Client: My target is a bacterial addiction module toxin of the HicA family: MPKLPALTAKELVRVLKRTGFQEDRQKGSHLILIHPTTKRRAVVPVHAGRTLKLPLLRTIIEKDMGITVAEFLRLLKRH

My starting binder is a nanobody: QVKLEESGGGLVQAGGSLRLSCAASGSLSSNYIVGWFRQAPGKEREFVADILYRFDGAYYADSVKGRFTIYRDNYKNTVYLQMNSLKPEDTAVYYCNAYNWRTGADYWGQGTQVTVSS

A model of the two together, with the target as the first chain:
Amino acid sequence: MPKLPALTAKELVRVLKRTGFQEDRQKGSHLILIHPTTKRRAVVPVHAGRTLKLPLLRTIIEKDMGITVAEFLRLLKRH
Amino acid sequence: QVKLEESGGGLVQAGGSLRLSCAASGSLSSNYIVGWFRQAPGKEREFVADILYRFDGAYYADSVKGRFTIYRDNYKNTVYLQMNSLKPEDTAVYYCNAYNWRTGADYWGQGTQVTVSS
């Protein structure tokens, strides 16, 4: 199994905020976040109680946040 | 710049079906969320369904789950809303929306009327 655990949108947003992203707006089913310094944007589908599909989660980590999965896992564990 | 043209609205009996089309004049990239909102008289515009183009994921408001299906045809640069088992409470003007989540650009169509008679 992949090392990346299943996460809800809330759990992912918590990590995004710890790295400096701020909620910008919700558009339809999607929460948009922006990092005010780097201007990076993340788009997170929000469905209460559901976990994000792993390919989408990986894309958000690697493309939107611009970090490795290993680095994300360290942040998830409150390092 | 993106221009959106809705079509397919009309009058239909309760229990019937309609398919709405939203043709885009501009290229829709992976940076877009494209979907449908609706507004009934005296009510605020509400979310119906959308597609996150990056992932090709379809999402629905609870009130339409199981009855409506949103999908796209990249060849025709068009997004469709198949509406089945229509109810009078689905009566509204339906608006297509294309939102570029990377730039904040927000495009709306003119709307198409859907009327569901009992």

How does it sit?

Consultant: Structures and binding effects here are all computed estimates, untested by experiment. With each chain numbered sequentially, the binder's CDR2 lies against target Ser29 and His30 and reaches the helical residues Leu56, Thr59 and Asp64. CDR3 covers strands bearing target Arg25, Lys27, Ile32, Arg41 and Val43. Each trial modifies the best design so far, the template.

Client: Binder Tyr99 rests against target Arg25, Lys27 and Ile32, while binder Arg102 makes a backbone hydrogen bond to target Arg41. Does p.Tyr99Thr with p.Arg102Gly disrupt association?

Consultant: Yes, severe disruption is predicted. No reliable pose emerges, so contacts cannot explain the loss.

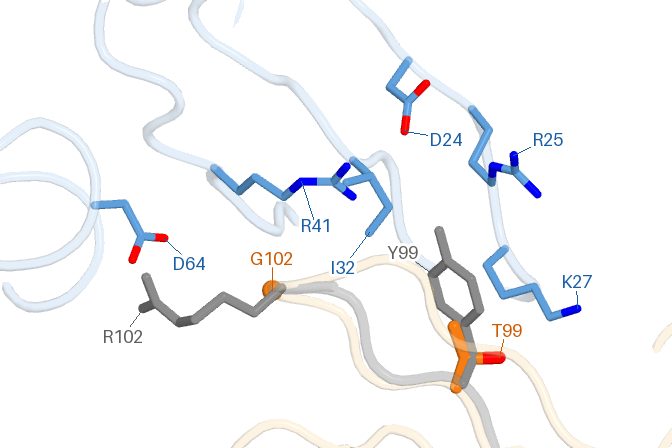
Substitutions p.Tyr99Thr and p.Arg102Gly overlaid on the template's pose near target Arg25, Lys27 and Arg41, with old side chains gray, new ones orange and target residues blue. Only one of the repeated predictions is pictured each time, with dashes for its possible hydrogen bonds; a bond that most other predictions lack is treated as absent in the text.

Client: Binder Ile33, in CDR1, touches target His30, and binder Asp50 hydrogen-bonds to target Ser29 and His30. Which binds more tightly, the template or a variant with p.Ile33Tyr and p.Asp50Phe?

Consultant: The template, by a wide predicted margin. The variant cannot be placed confidently; two aromatic rings may crowd target His30.

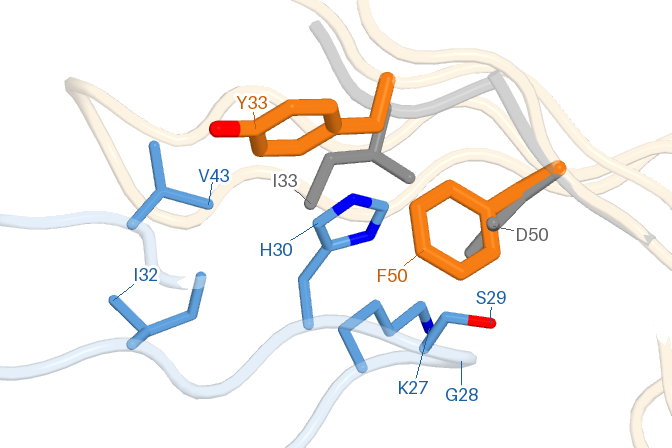
Substitutions p.Ile33Tyr and p.Asp50Phe overlaid on the template's pose near target Ser29 and His30.

Client: Binder Phe55 contacts target Lys53 and Leu56. Is p.Phe55Asp, together with p.Tyr99Asp in CDR3, expected to increase affinity?

Consultant: Yes, an increase is expected, and this becomes the template. Binder Asp99 forms salt bridges with target Arg25 and Lys27, while binder Asp55 only grazes target Leu56. Charge pairing probably helps, though neither substitution is isolated.

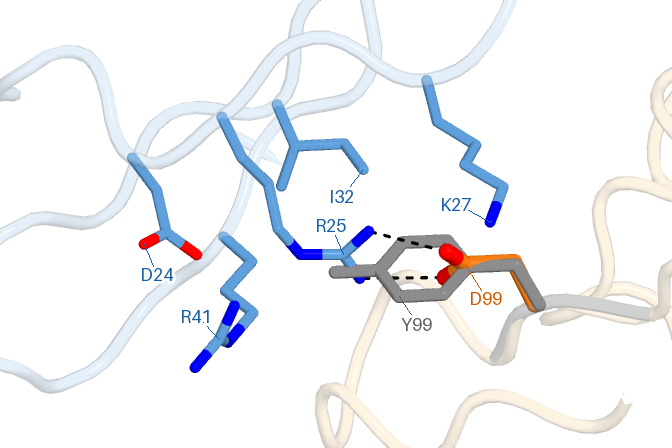
Substitution p.Tyr99Asp beside target Arg25 and Lys27.

Client: Binder Asp106, in CDR3, also pairs with target Lys27. If we make p.Asp106Gln, do we lose affinity?

Consultant: Yes, predicted affinity falls. Glutamine still hydrogen-bonds to that lysine, but a neutral amide apparently cannot replace the salt bridge.

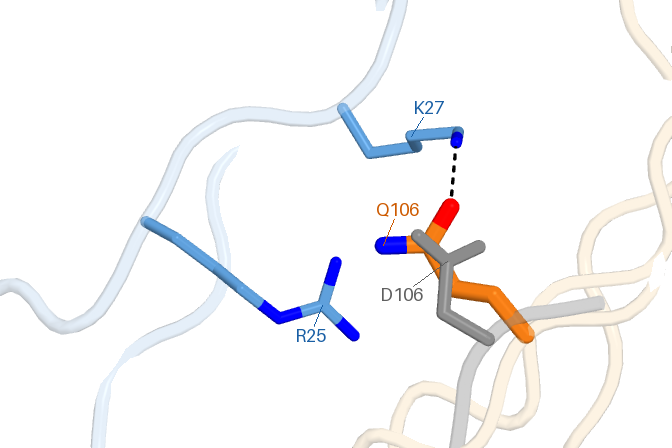
Substitution p.Asp106Gln beside target Arg25 and Lys27.

Client: Binder Asp55 grazes target Leu56, and binder Asp99 bridges target Arg25 and Lys27. Does p.Asp55Phe with p.Asp99Phe weaken binding?

Consultant: Yes, it is predicted to. Binder Phe55 meets target Pro55, Leu56 and Thr59, and binder Phe99 meets target Arg25, Lys27 and Ile32. This packing seems not to repay the lost salt bridges.

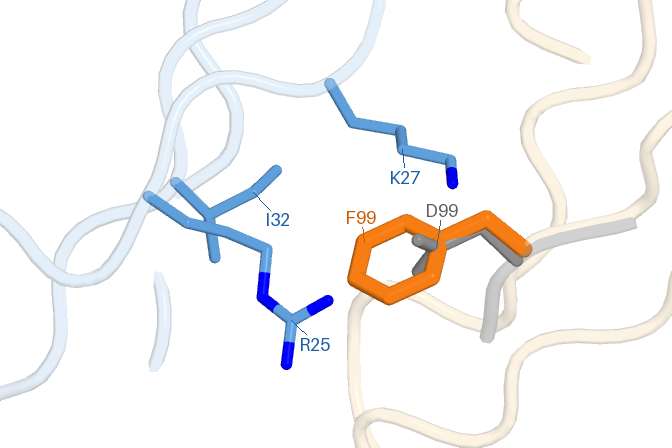
Substitution p.Asp99Phe beside target Arg25, Lys27 and Ile32.

Client: Binder Trp101, in CDR3, lies across target Ile32, Arg41, Ala42 and Val43. Suppose p.Trp101Arg were present. Would the binder be poorer?

Consultant: Yes, poorer in the prediction. Arginine pairs with target Asp64 and retains Val43, but the pose shifts. This largely nonpolar patch probably prefers a broad ring.

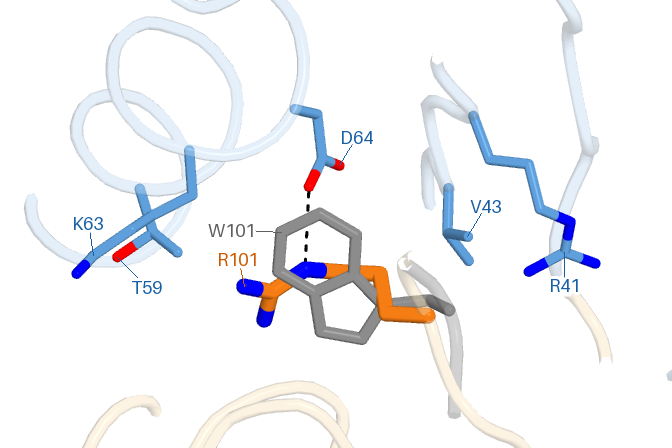
Substitution p.Trp101Arg near target Val43 and Asp64, with the template overlaid on the new pose.

Client: Does p.Ile33Glu, where the binder's isoleucine leans on target His30, disrupt association?

Consultant: Yes, modelled association suffers badly, with no dependable pose. Burying a charge near the binder's own Asp50 could be costly.

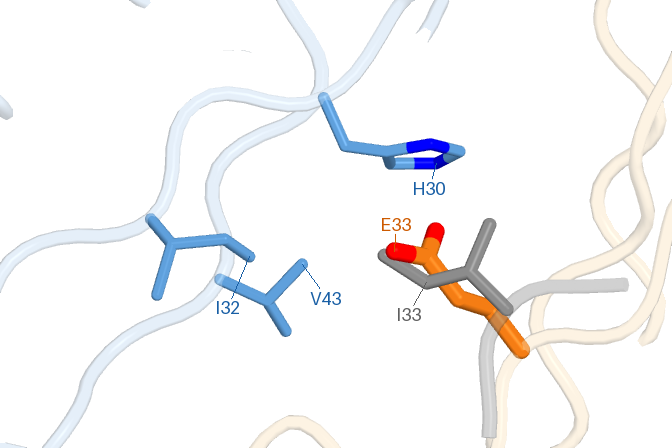
Substitution p.Ile33Glu beside target His30, Ile32 and Val43.

Client: Take p.Trp101Phe with p.Asp106Ala, changing the ring over target Ile32 and the acid paired with target Lys27. Does variant or template bind more tightly?

Consultant: The template is predicted to, by far. Phenylalanine keeps target Ile32 and Val43 but covers less, and alanine finds no steady partner. Both losses may contribute.

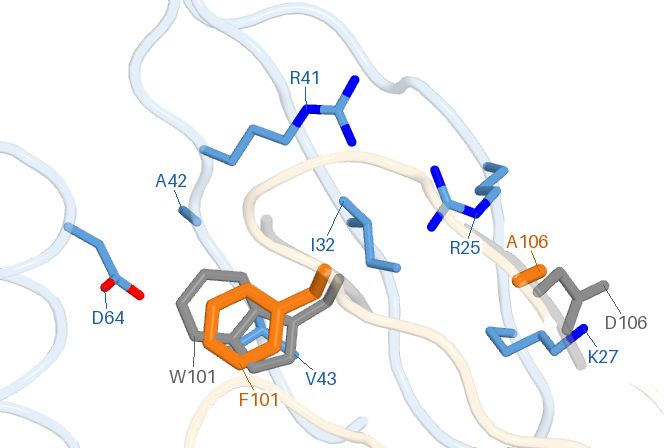
Substitutions p.Trp101Phe and p.Asp106Ala near target Lys27, Ile32 and Val43.

Client: Is p.Ile33Thr, at the contact with target His30, expected to raise affinity?

Consultant: No, little change is expected, so the template stays. Threonine still touches that histidine, perhaps because it branches like isoleucine.

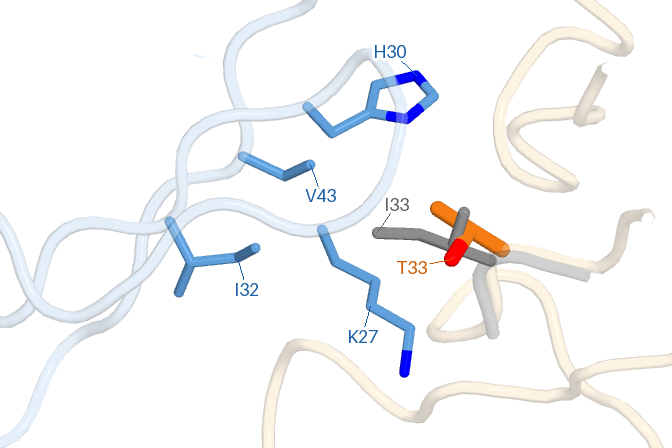
Substitution p.Ile33Thr beside target His30 and Ile32.

Client: Binder Gly104, in CDR3, scarcely reaches target Arg25. If we combine p.Gly104Asn with p.Trp101Phe over the nonpolar patch, do we lose affinity?

Consultant: No, predicted affinity is roughly kept, and the template stands. Asparagine hydrogen-bonds to target Arg25 and Arg41, while phenylalanine again covers less. A gain and a loss may cancel.

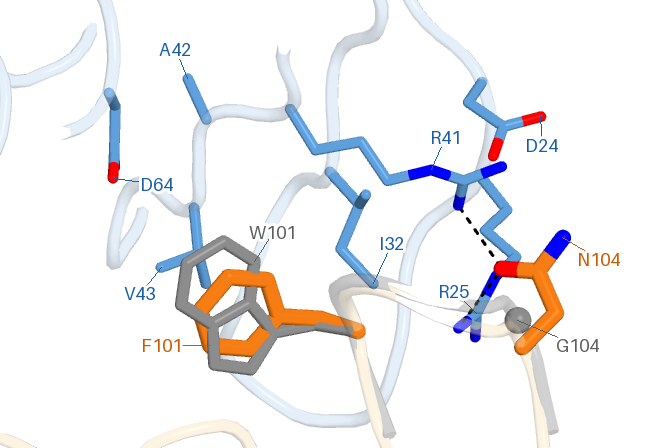
Substitutions p.Trp101Phe and p.Gly104Asn near target Arg25, Arg41 and Val43.

Client: Binder Arg54, in CDR2, touches target Thr59 and pairs with Asp64; binder Asp99 bridges target Arg25 and Lys27. Does p.Arg54Tyr with p.Asp99Glu weaken binding?

Consultant: Yes, greatly, in the prediction, leaving no trustworthy pose. Charge pairing may be disturbed at both sites.

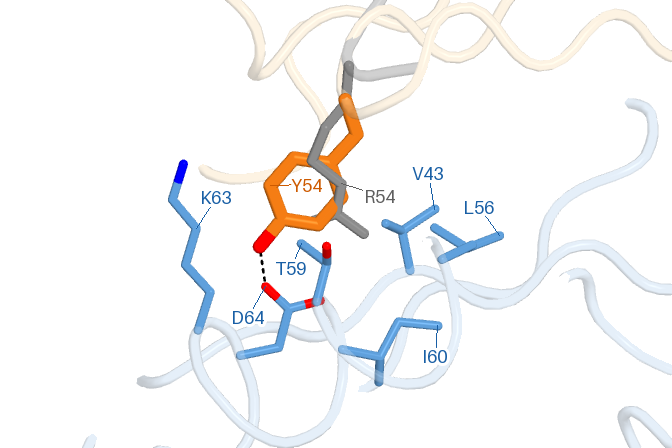
Substitution p.Arg54Tyr beside target Thr59 and Asp64.

Client: Suppose p.Gly104Asn alone replaced the glycine near target Arg25. Would the binder be poorer?

Consultant: No, it is predicted to be better, and becomes the template. The amide hydrogen-bonds to target Arg25 and Arg41, where glycine has no side chain to offer. This suggests that binder Phe101 offsets the benefit when the two are combined.

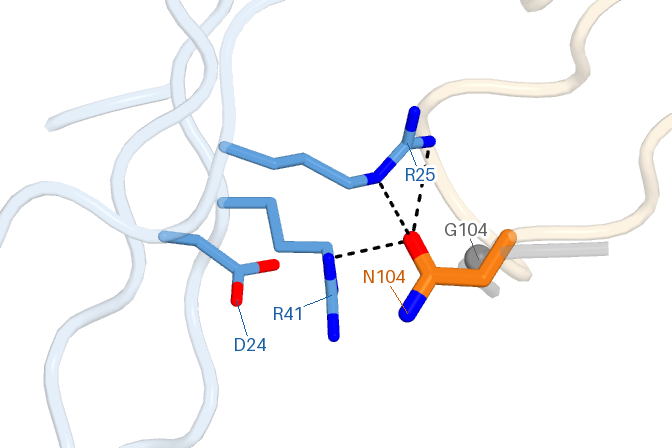
Substitution p.Gly104Asn beside target Arg25 and Arg41.

Client: Binder Ala58, in CDR2, has no steady target contact, and binder Asn97, in CDR3, hydrogen-bonds to target Lys27. Does p.Ala58Thr with p.Asn97Ser disrupt association?

Consultant: No, computed association improves, and both join the template. Threonine has no steady contact either, serine keeps the bond, and binder framework residues Phe37 and Trp108 gain contacts with target Gly28 and Lys27, respectively. The smaller serine may allow closer seating, but either substitution could be responsible.

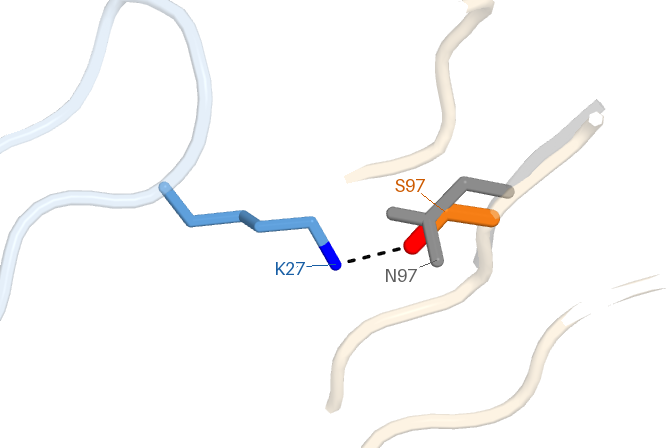
Substitution p.Asn97Ser beside target Lys27.

Client: Binder Asp50 hydrogen-bonds to target Ser29 and His30. Compare p.Asp50Glu with the template: which binds more tightly?

Consultant: The template, as modelled. Glutamate keeps those bonds, but binder Tyr59 loses target Ser29 and binder Trp108 loses target Lys27. The extra length probably nudges the interface out of place.

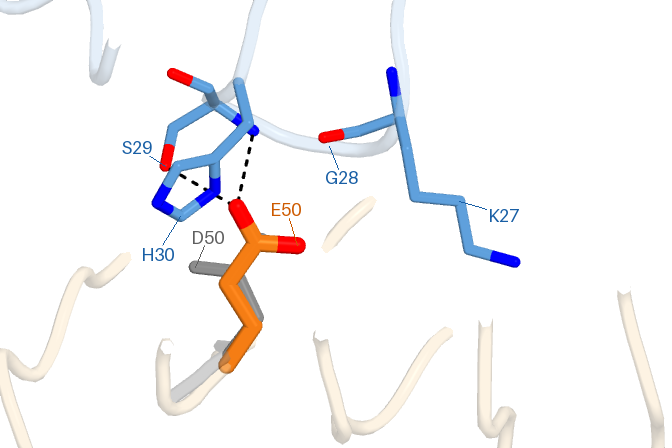
Substitution p.Asp50Glu beside target Ser29 and His30.

Client: Binder Asp55 now rests on target Leu56. Is p.Asp55Ser, with p.Asp50Val at those hydrogen bonds, expected to increase affinity?

Consultant: No, a large decrease is expected, without a credible pose. Valine's side chain cannot hydrogen-bond, which may matter, though the serine's share is unknown.

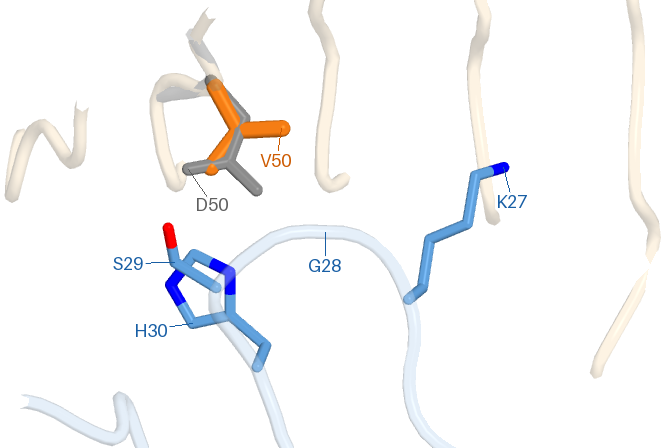
Substitution p.Asp50Val overlaid on the template's pose near target Ser29 and His30.

Client: If we make p.Asp55Arg and p.Trp101Phe, changing the contacts with target Leu56 and the nonpolar patch, do we lose affinity?

Consultant: Yes, predicted affinity falls sharply. Binder Arg55 pairs with target Asp64 but approaches the target's positive Lys63, and binder Arg54 loses its helix contacts. Competition between the arginines, repulsion and the smaller ring could all contribute.

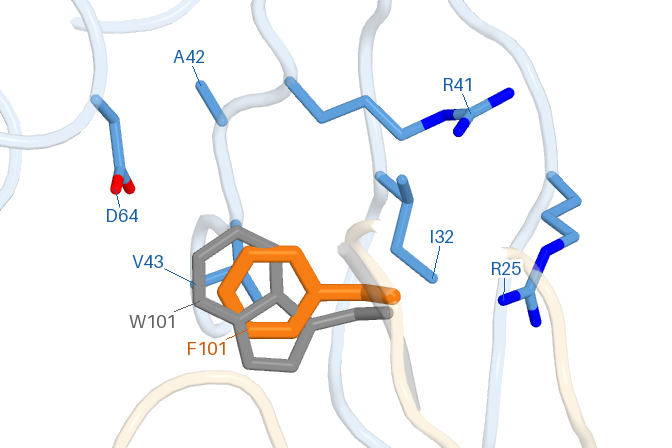
Substitution p.Trp101Phe beside target Ile32, Arg41 and Val43.

Client: Binder Gly57, in CDR2, just brushes target Lys53. Does p.Gly57Ile, with p.Asp99Glu at the bridges to target Arg25 and Lys27, weaken binding?

Consultant: Yes, much weaker binding is predicted. Isoleucine reaches target Lys53 and Leu56, but binder Leu52 and Arg54 lose that leucine. Glutamate keeps its salt bridge only to target Arg25. Both larger side chains may disturb the fit.

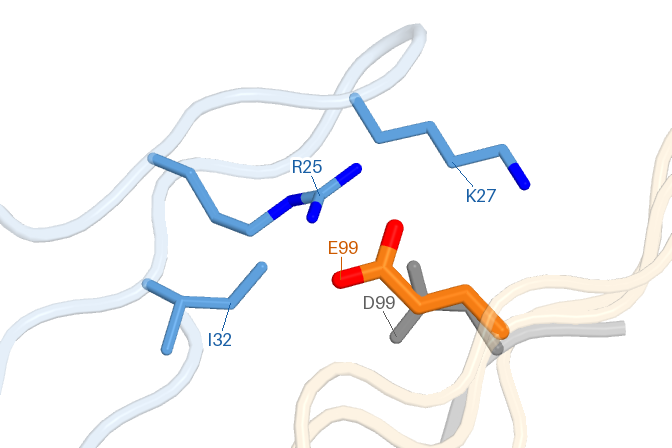
Substitution p.Asp99Glu beside target Arg25 and Lys27.

Client: Binder Arg102, in CDR3, now pairs with target Asp64. With p.Arg102Tyr, would the binder be poorer?

Consultant: No, it is predicted to be about as good, and the template stays. Tyrosine only skims target Arg41, so that salt bridge seems dispensable.

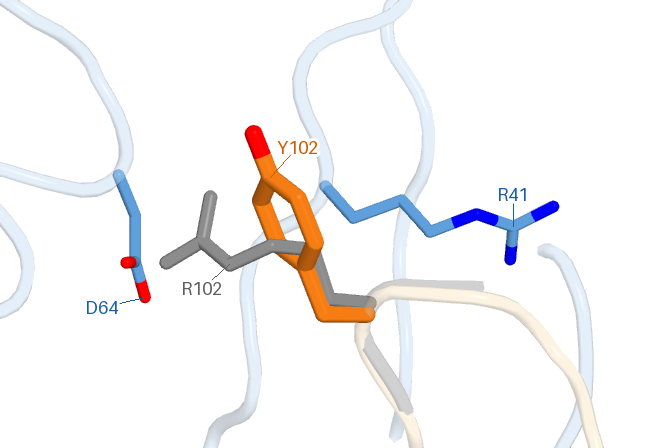
Substitution p.Arg102Tyr beside target Arg41 and Asp64.

Client: Binder Ile33 touches target His30, and binder Asp50 bonds to target Ser29 and His30. Does p.Ile33Gly with p.Asp50Tyr disrupt association?

Consultant: Yes, the predicted disruption is severe, and the pose is uncertain. Any room left by glycine apparently fails to compensate for exchanging a short acid for a bulky ring.

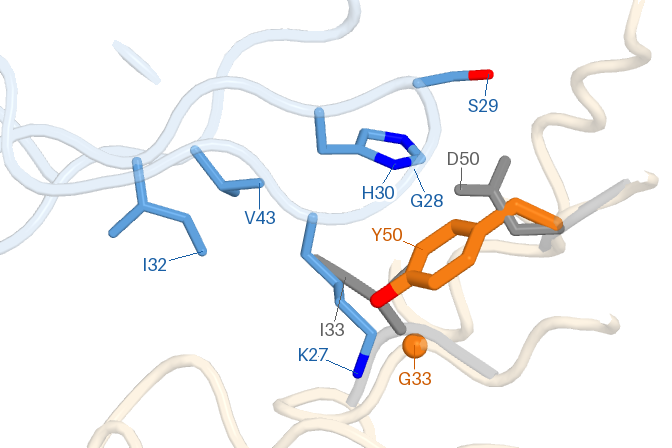
Substitutions p.Ile33Gly and p.Asp50Tyr overlaid on the template's pose near target Ser29 and His30.

Client: Which design is best overall?

Consultant: The one carrying p.Phe55Asp, p.Ala58Thr, p.Asn97Ser, p.Tyr99Asp and p.Gly104Asn. It has a confidently modelled interface and is predicted to bind far better than the starting design: QVKLEESGGGLVQAGGSLRLSCAASGSLSSNYIVGWFRQAPGKEREFVADILYRDDGTYYADSVKGRFTIYRDNYKNTVYLQMNSLKPEDTAVYYCSADNWRTNADYWGQGTQVTVSS

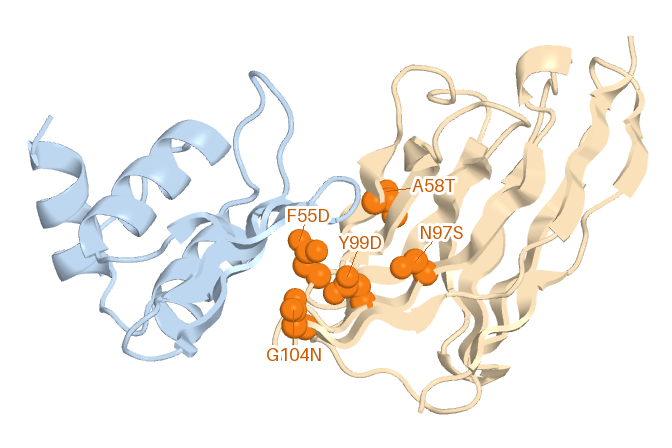
The final complex, with the target pale blue, the binder pale orange and side chains that differ from the start as orange spheres.

Client: What does this target want from a binder?

Consultant: The predictions favor short acidic and polar side chains facing target Arg25, Lys27 and Arg41: binder Asp99 and Asp106 for salt bridges, Asn104 and Ser97 for hydrogen bonds. They favor binder Trp101 across target Ile32 and Val43, and binder Asp50 at target Ser29 and His30, accompanied by a compact, uncharged residue at binder position 33. Binder Leu52, Tyr59 and the framework aromatics supply surrounding packing. Binder Arg54 seems worth keeping against the helix, although no trial isolates it, whereas binder position 102 tolerates tyrosine.

They disfavor neutralizing binder Asp106, lengthening Asp50, replacing Trp101 with arginine or phenylalanine, and placing an acid at position 33. Hydrophobic or aromatic residues at binder position 50 and glutamate at 99 also look best avoided, though that evidence comes only from paired substitutions.